The target is a bacterial macro domain-containing protein, and the sequence given here may cover just one of its domains. The binding site is a stretch of β-strand together with neighboring helices and loops, and the binder is a 64-residue minibinder.

Target sequence: MLRFTIGNLLDSSAQALVNTVNTVGVMGKGIALQFKLAFPHNFEVYRQACLNGNLQTGQVLVVKDSNLLLGERLIINLPTKRHWKLPSAYEYIESGLIALAEYLQANPVQSLAMPALGCGNGGLDWKLVRPMIGHYLGELDTDIWVYEPKIN

Starting binder: RVVPVSEEENKKLSEEFKKIKDKYVSFVKKQPGEDSFFFKRIEFNGKTLYLKFSKEGLKVYKKV

The predicted pose of the binder on its target:
Amino acid sequence: MLRFTIGNLLDSSAQALVNTVNTVGVMGKGIALQFKLAFPHNFEVYRQACLNGNLQTGQVLVVKDSNLLLGERLIINLPTKRHWKLPSAYEYIESGLIALAEYLQANPVQSLAMPALGCGNGGLDWKLVRPMIGHYLGELDTDIWVYEPKIN
Amino acid sequence: RVVPVSEEENKKLSEEFKKIKDKYVSFVKKQPGEDSFFFKRIEFNGKTLYLKFSKEGLKVYKKV
């Protein structure tokens, strides 16, 4: 079941958390920086994957990590940019949503929390991204919580 | 639906994709924690396949 909500993604109790990343290995701003601080093991795996050229748009890197406050989580690193200096693109969001939906069908989880892909520092329009999320994720059995971009 | 291919087909496809399998599986095996994996879409012979690379090797899925 797909639900849209407001708040901080990292306050979610969902089994899986989606982290939006670039493919160069930097978690420097926004929700990605919060993931780096909360899940340093996930960041190190992600950084190494980027340096070795293993992580690309249209695929996901999944890492089990934990911290004392949040407990254990599956971190799904989903590339929405190819470089942190460059904007996102709707094609990266679409290919990422396809990969995520197909990952969830092959590897079910009970619940997942995700951000508004590409709409923060990525520069994409939430009015266009929201229906894309509904199209690819709306019929999955997973309980999915989409954290809308903050009004500002 | 996304489902695993047969064990026989998985062995054949693992040989077909040996270069990418070796690259991704060797990376995953070097990571501490043993719990990381990649999930990647590819096109092969006009069909869409999904490759899961974990410490256990390459597992191939197809959409039905």

All structures here are computed rather than measured, so every effect on binding is a prediction. Substitutions are always in the binder, and each mutant is compared with the baseline, the best design so far.

At the start, binder strand 2 pairs with the target strand running from V60 to K64. Flanking that target strand are a patch formed by A49, N54, L55 and L61, and a helix bearing E102, Y103 and A106.

What does F39K do, given that F39 makes a backbone hydrogen bond with target V60 and rests against E102, Y103 and A106? It is predicted to impair binding severely and is dropped. The mutant cannot be placed reliably on the target, probably because a charged lysine is a poor replacement for a ring covering this largely nonpolar surface.

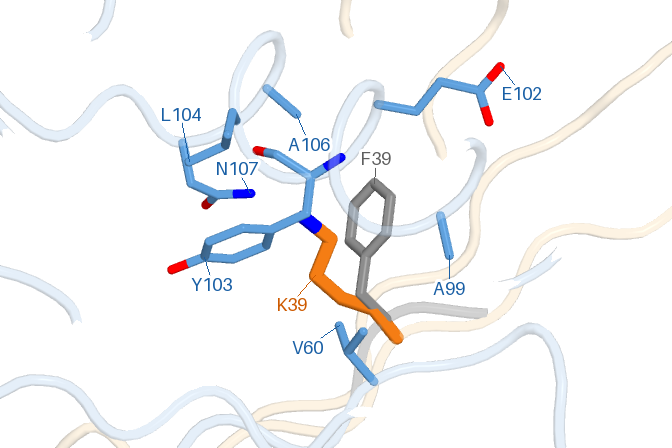
F39K laid onto the earlier pose near target V60, E102, Y103 and A106, with the old side chain gray, the new one orange and target residues blue. Dashes in these pictures mark polar contacts in a single prediction; the discussion ignores those that don't recur across predictions.

How does F37M fare, where F37 pairs with the backbone of target V62 and touches V62 and Y103? The calculation favors it, and it becomes the baseline. Methionine keeps the same contacts, while binder F27 gains one with target V45. A flexible hydrophobic chain may settle here more easily than a rigid ring.

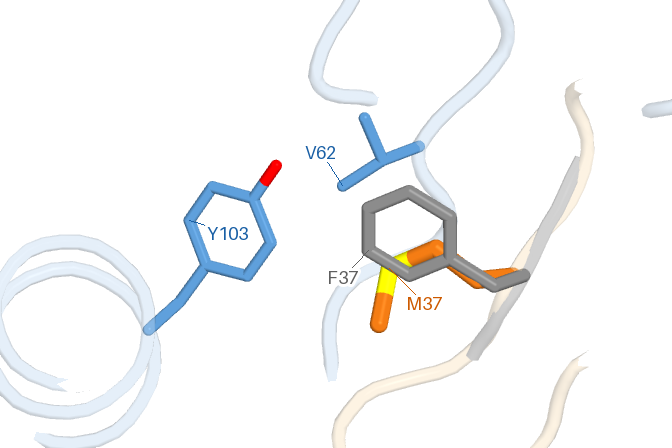
F37M beside target V62 and Y103.

What follows from R1K+F38D+F39V+K40S? Binder R1 grazes target Q105, F38 covers the A49 patch, F39 meets V60 and the Y103 helix, and K40 touches Q59. The combination is predicted to be very damaging and is discarded. No dependable binding arrangement emerges. A charge on a mostly hydrophobic patch and the loss of both rings are plausible causes, though their effects cannot be separated.

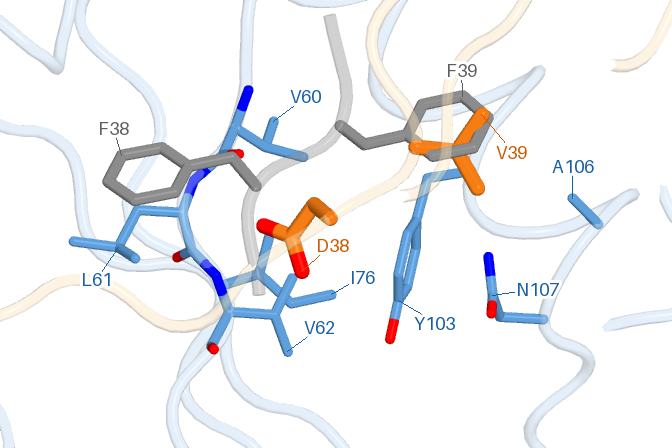
F38D and F39V laid onto the earlier pose near target V60, L61, Y103 and A106.

What about R1L+F38L+Y61R, which alters R1 near target Q105, F38 on the A49 patch and Y61 against target A106? This mutant is strongly disfavored by the calculation, so the baseline stands. Its placement on the target is uncertain. Leucine may underfill the patch, or arginine may suit the small nonpolar A106 poorly, but neither is tested alone.

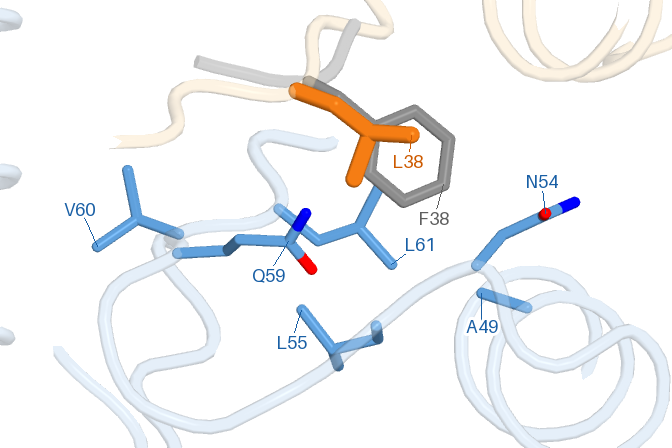
F38L near target A49, N54, L55 and L61.

What is the effect of K23R+D35V+F39K+L49V? Binder K23 touches target N54, D35 contacts K64 and pairs with its backbone, F39 meets V60 and the Y103 helix, and L49 has no lasting target contact. Together the substitutions are predicted to improve binding, and all are carried forward. R23 hydrogen-bonds to target N54 and the backbones of N52 and G53, V35 lies against V45 and V63, K39 touches Q59, and binder V49 stays off the interface.

The binder also shifts, with strand 2 apparently sliding by one residue. Binder E34 and S36 now pair with the backbones of target K64 and V62, M37 moves to the A49 patch, and F38 takes over the former role of F39. This probably explains why F39K, predicted to be damaging alone, is accommodated here: a phenylalanine still covers the target helix.

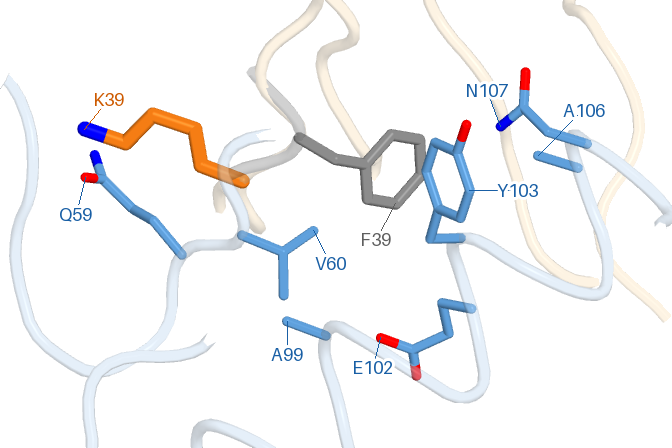
F39K with target Q59, V60, E102, Y103 and A106.

Does F44I matter, at a loop position without persistent target contact? It is predicted to be tolerated, with essentially no change, and the baseline keeps F44. Isoleucine does not engage the target either, which fits the neutral result.

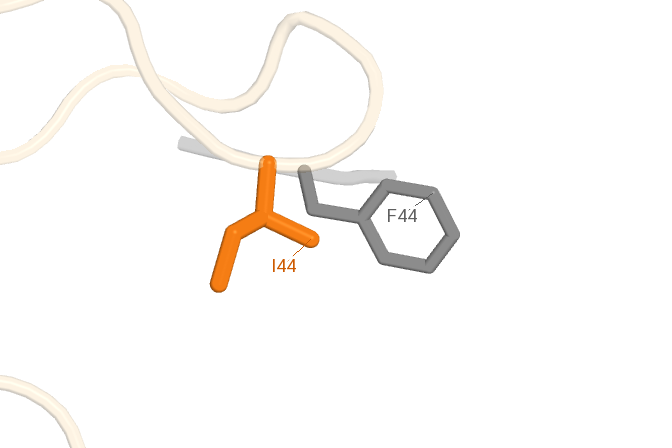
F44I, with no target residue close enough to be drawn.

What happens with F27M, where the ring on the binder's helix leans on target Q48 and A49? Binding is predicted to be impaired, so F27 stays. Methionine touches target A49 and N54, binder M37 trades target N54 for L55, and binder Y24 loses its hydrogen bond to Q59. The ring may help seat the helix so that its neighbors reach their partners.

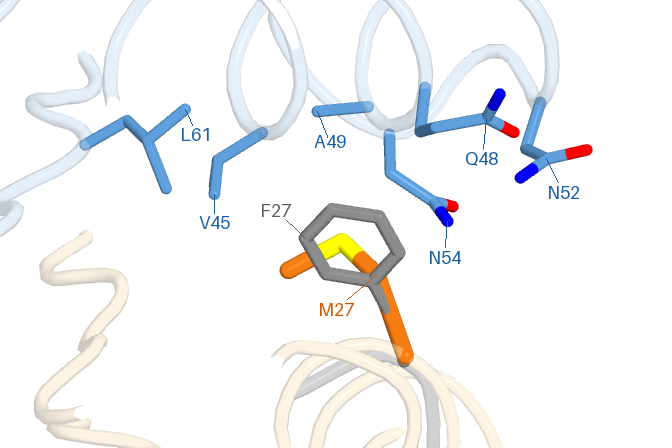
F27M near target Q48, A49 and N54.

How does N10Q+M37F+K62E compare, when M37 touches target N54 and L61 while N10 and K62 make no consistent contact? It is predicted to be advantageous and becomes the baseline. F37 spans target A49, N54, L55 and L61, and binder Y24 regains a hydrogen bond to the N54 backbone that was lost in the shift. Since Q10 and E62 remain off the interface, fuller coverage by the ring is the likeliest reason, although this mutant does not isolate it.

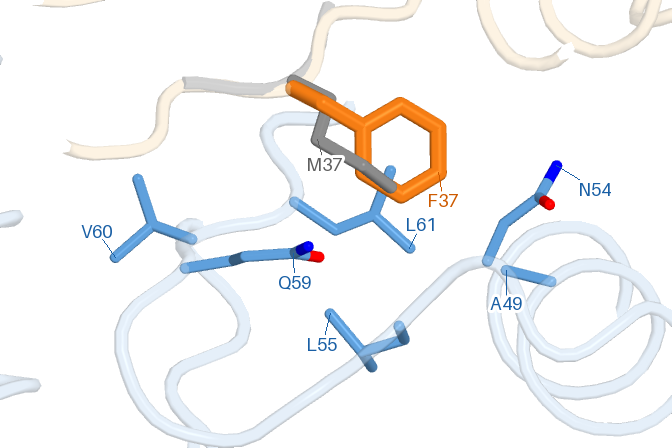
M37F among target A49, N54, L55 and L61.

Where does V2R+F27I+P32V+Y50W lead? Binder V2 touches target E102 and Q105, F27 meets Q48 and A49, P32 rests on H41 and bonds to it through its own backbone, and Y50 contacts E102. The calculation disfavors the mutant heavily, and it is set aside. It yields no trustworthy complex, perhaps because several parts of the interface are disturbed at once.

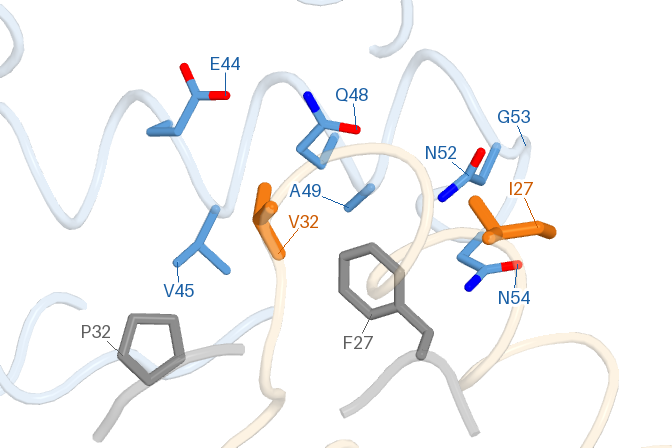
F27I and P32V laid onto the earlier pose near target V45, Q48, A49 and N54.

What does F27I do alone, replacing the ring that meets target Q48 and A49? It is predicted to impair binding and is not kept. Isoleucine reaches only target N54. Binder R23 loses its hydrogen bond to G53, Y24 loses its bond to Q59, and F37 loses touch with N54. As with methionine, an aliphatic side chain seems unable to position the helix as phenylalanine does.

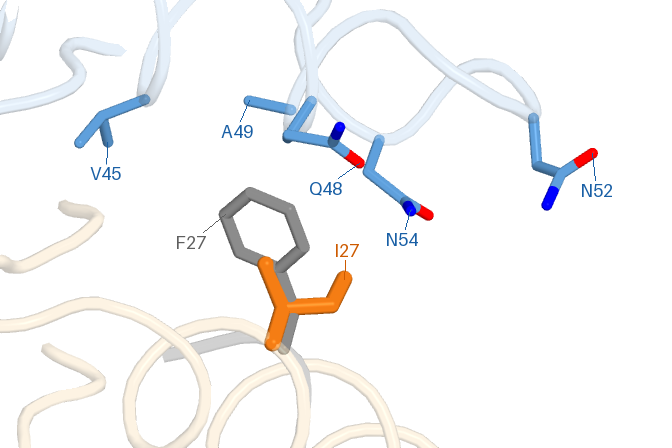
F27I beside target Q48, A49 and N54.

What does F37M do now that F37 covers target A49, N54, L55 and L61? This time it is disfavored by the calculation, and F37 remains. Methionine misses A49, and binder Y24 loses its hydrogen bonds to target N54 and Q59. The reversal probably reflects the strand shift: methionine suited the spot by target V62 and Y103, whereas this patch appears to prefer a broad ring.

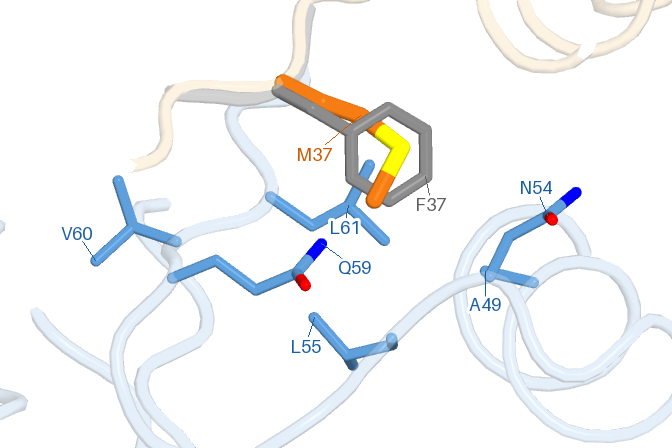
F37M among target A49, N54, L55 and L61.

How does R23K+F38L+K39A turn out? Binder R23 hydrogen-bonds to target G53 and N54, F38 pairs with the V60 backbone and covers E102, Y103 and A106, and K39 touches Q59. The set is predicted to be damaging, leaving the baseline unchanged. K23 keeps only the G53 bond, L38 trades A106 for A99, and A39 merely brushes G58 and Q59. Binder V2 gains a backbone hydrogen bond to target Q105 and F27 reaches N54, but K63 loses its salt bridge with E102. The smaller side chains may together give up more than they gain.

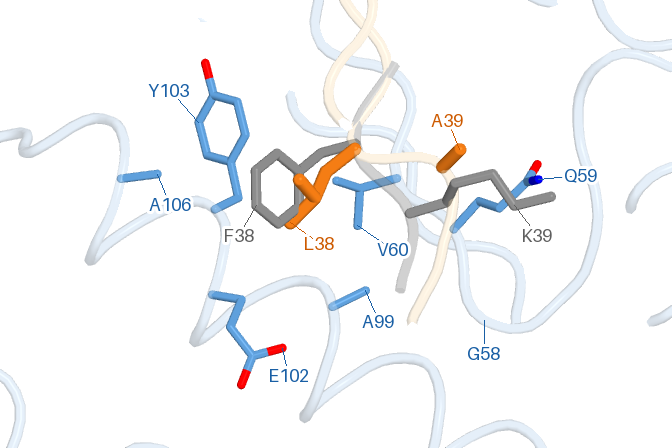
F38L and K39A near target Q59, V60, A99, E102, Y103 and A106.

What comes of Y61I, where the tyrosine on binder strand 4 lies against target A106? It is predicted to impair binding greatly, so Y61 is retained. Isoleucine hardly reaches A106, suggesting that a long, flat side chain is needed to bridge the gap to this small residue.

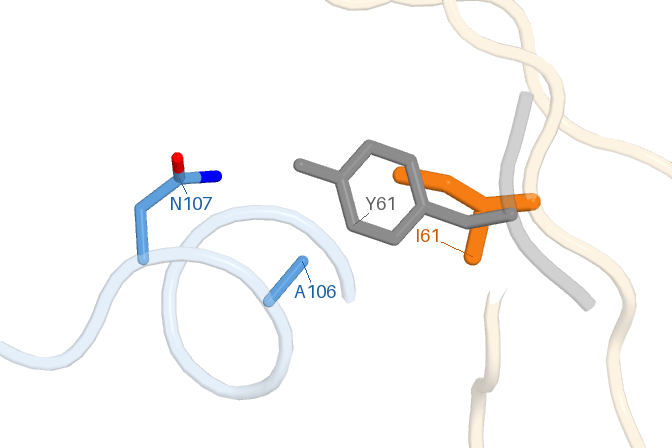
Y61I beside target A106 and N107.

How does F27Y fare, adding a hydroxyl to the ring against target Q48 and A49? The calculation strongly disfavors it, and F27 stays. Tyrosine keeps those contacts and adds hydrogen bonds to the backbones of target V45 and A49, so the contacts do not explain the result. Possibly the hydroxyl crowds the site or is costly to remove from water.

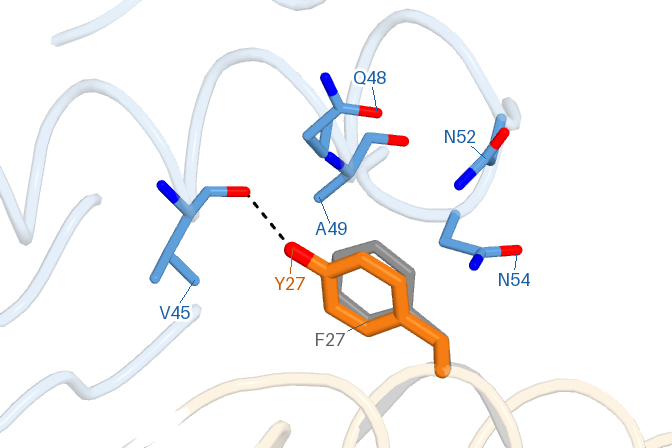
F27Y near target V45, Q48 and A49.

Does I20E matter, at a helix position without persistent target contact? It is predicted to improve binding and joins the baseline. Glutamate makes no lasting contact either, so the interface offers no direct explanation, though an effect on the binder's own helix or charge is possible.

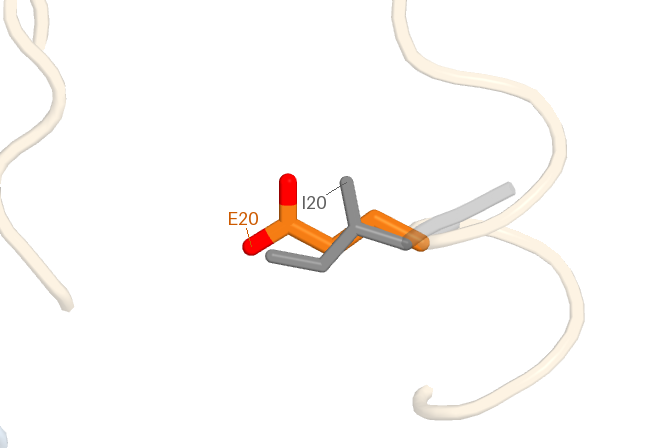
I20E, with no target residue close enough to be drawn.

What is the effect of Y24Q, given that Y24 rests on target N54 and hydrogen-bonds to its backbone and to Q59? It is predicted to be highly damaging and is rejected. The mutant has no reliable placement. Glutamine can form hydrogen bonds, but it probably lacks the reach and flat surface that tyrosine supplies.

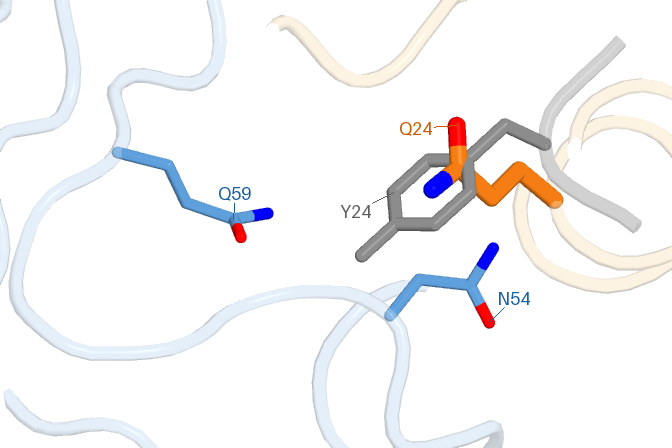
Y24Q beside target N54 and Q59.

The best design overall is N10Q+I20E+K23R+D35V+F39K+L49V+K62E, with position 37 back at its original phenylalanine. It is predicted to bind far better than the start, and its interface is modeled with confidence.

Final binder: RVVPVSEEEQKKLSEEFKKEKDRYVSFVKKQPGEVSFFKKRIEFNGKTVYLKFSKEGLKVYEKV

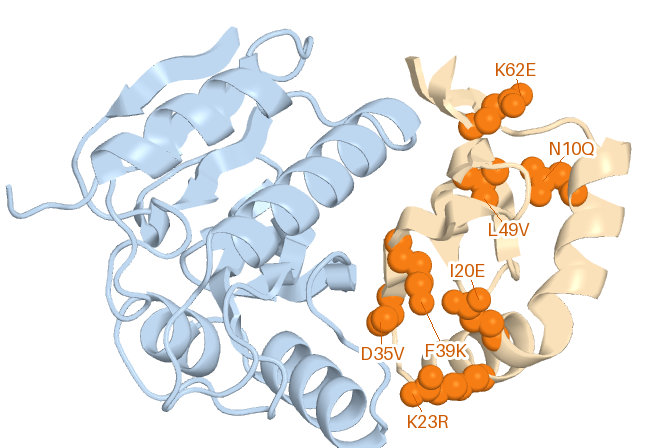
The whole final complex, with the target pale blue, the binder pale orange and side chains that differ from the start as orange spheres.

For this target, the predictions favor a binder strand that pairs with the backbones of target V60, V62 and K64 and carries adjacent phenylalanines: F37 on the A49 patch and F38 on the Y103 helix. On the binder's helix, they favor phenylalanine at 27 against target Q48 and A49, and tyrosine at 24 linking N54 and Q59. Binder Y61 supplies the reach to target A106. A hydrogen-bonding arginine at 23 and a small hydrophobic valine at 35 belong to the favored arrangement, though neither is tested alone, while glutamate at 20 is favored without a direct contact.

The predictions argue against methionine, isoleucine or tyrosine at 27, against giving up the rings at 24 and 61, and against charged side chains facing either hydrophobic surface. Which binder positions face those surfaces depends on the strand's alignment, so each side chain is best chosen for the part of the target it actually meets.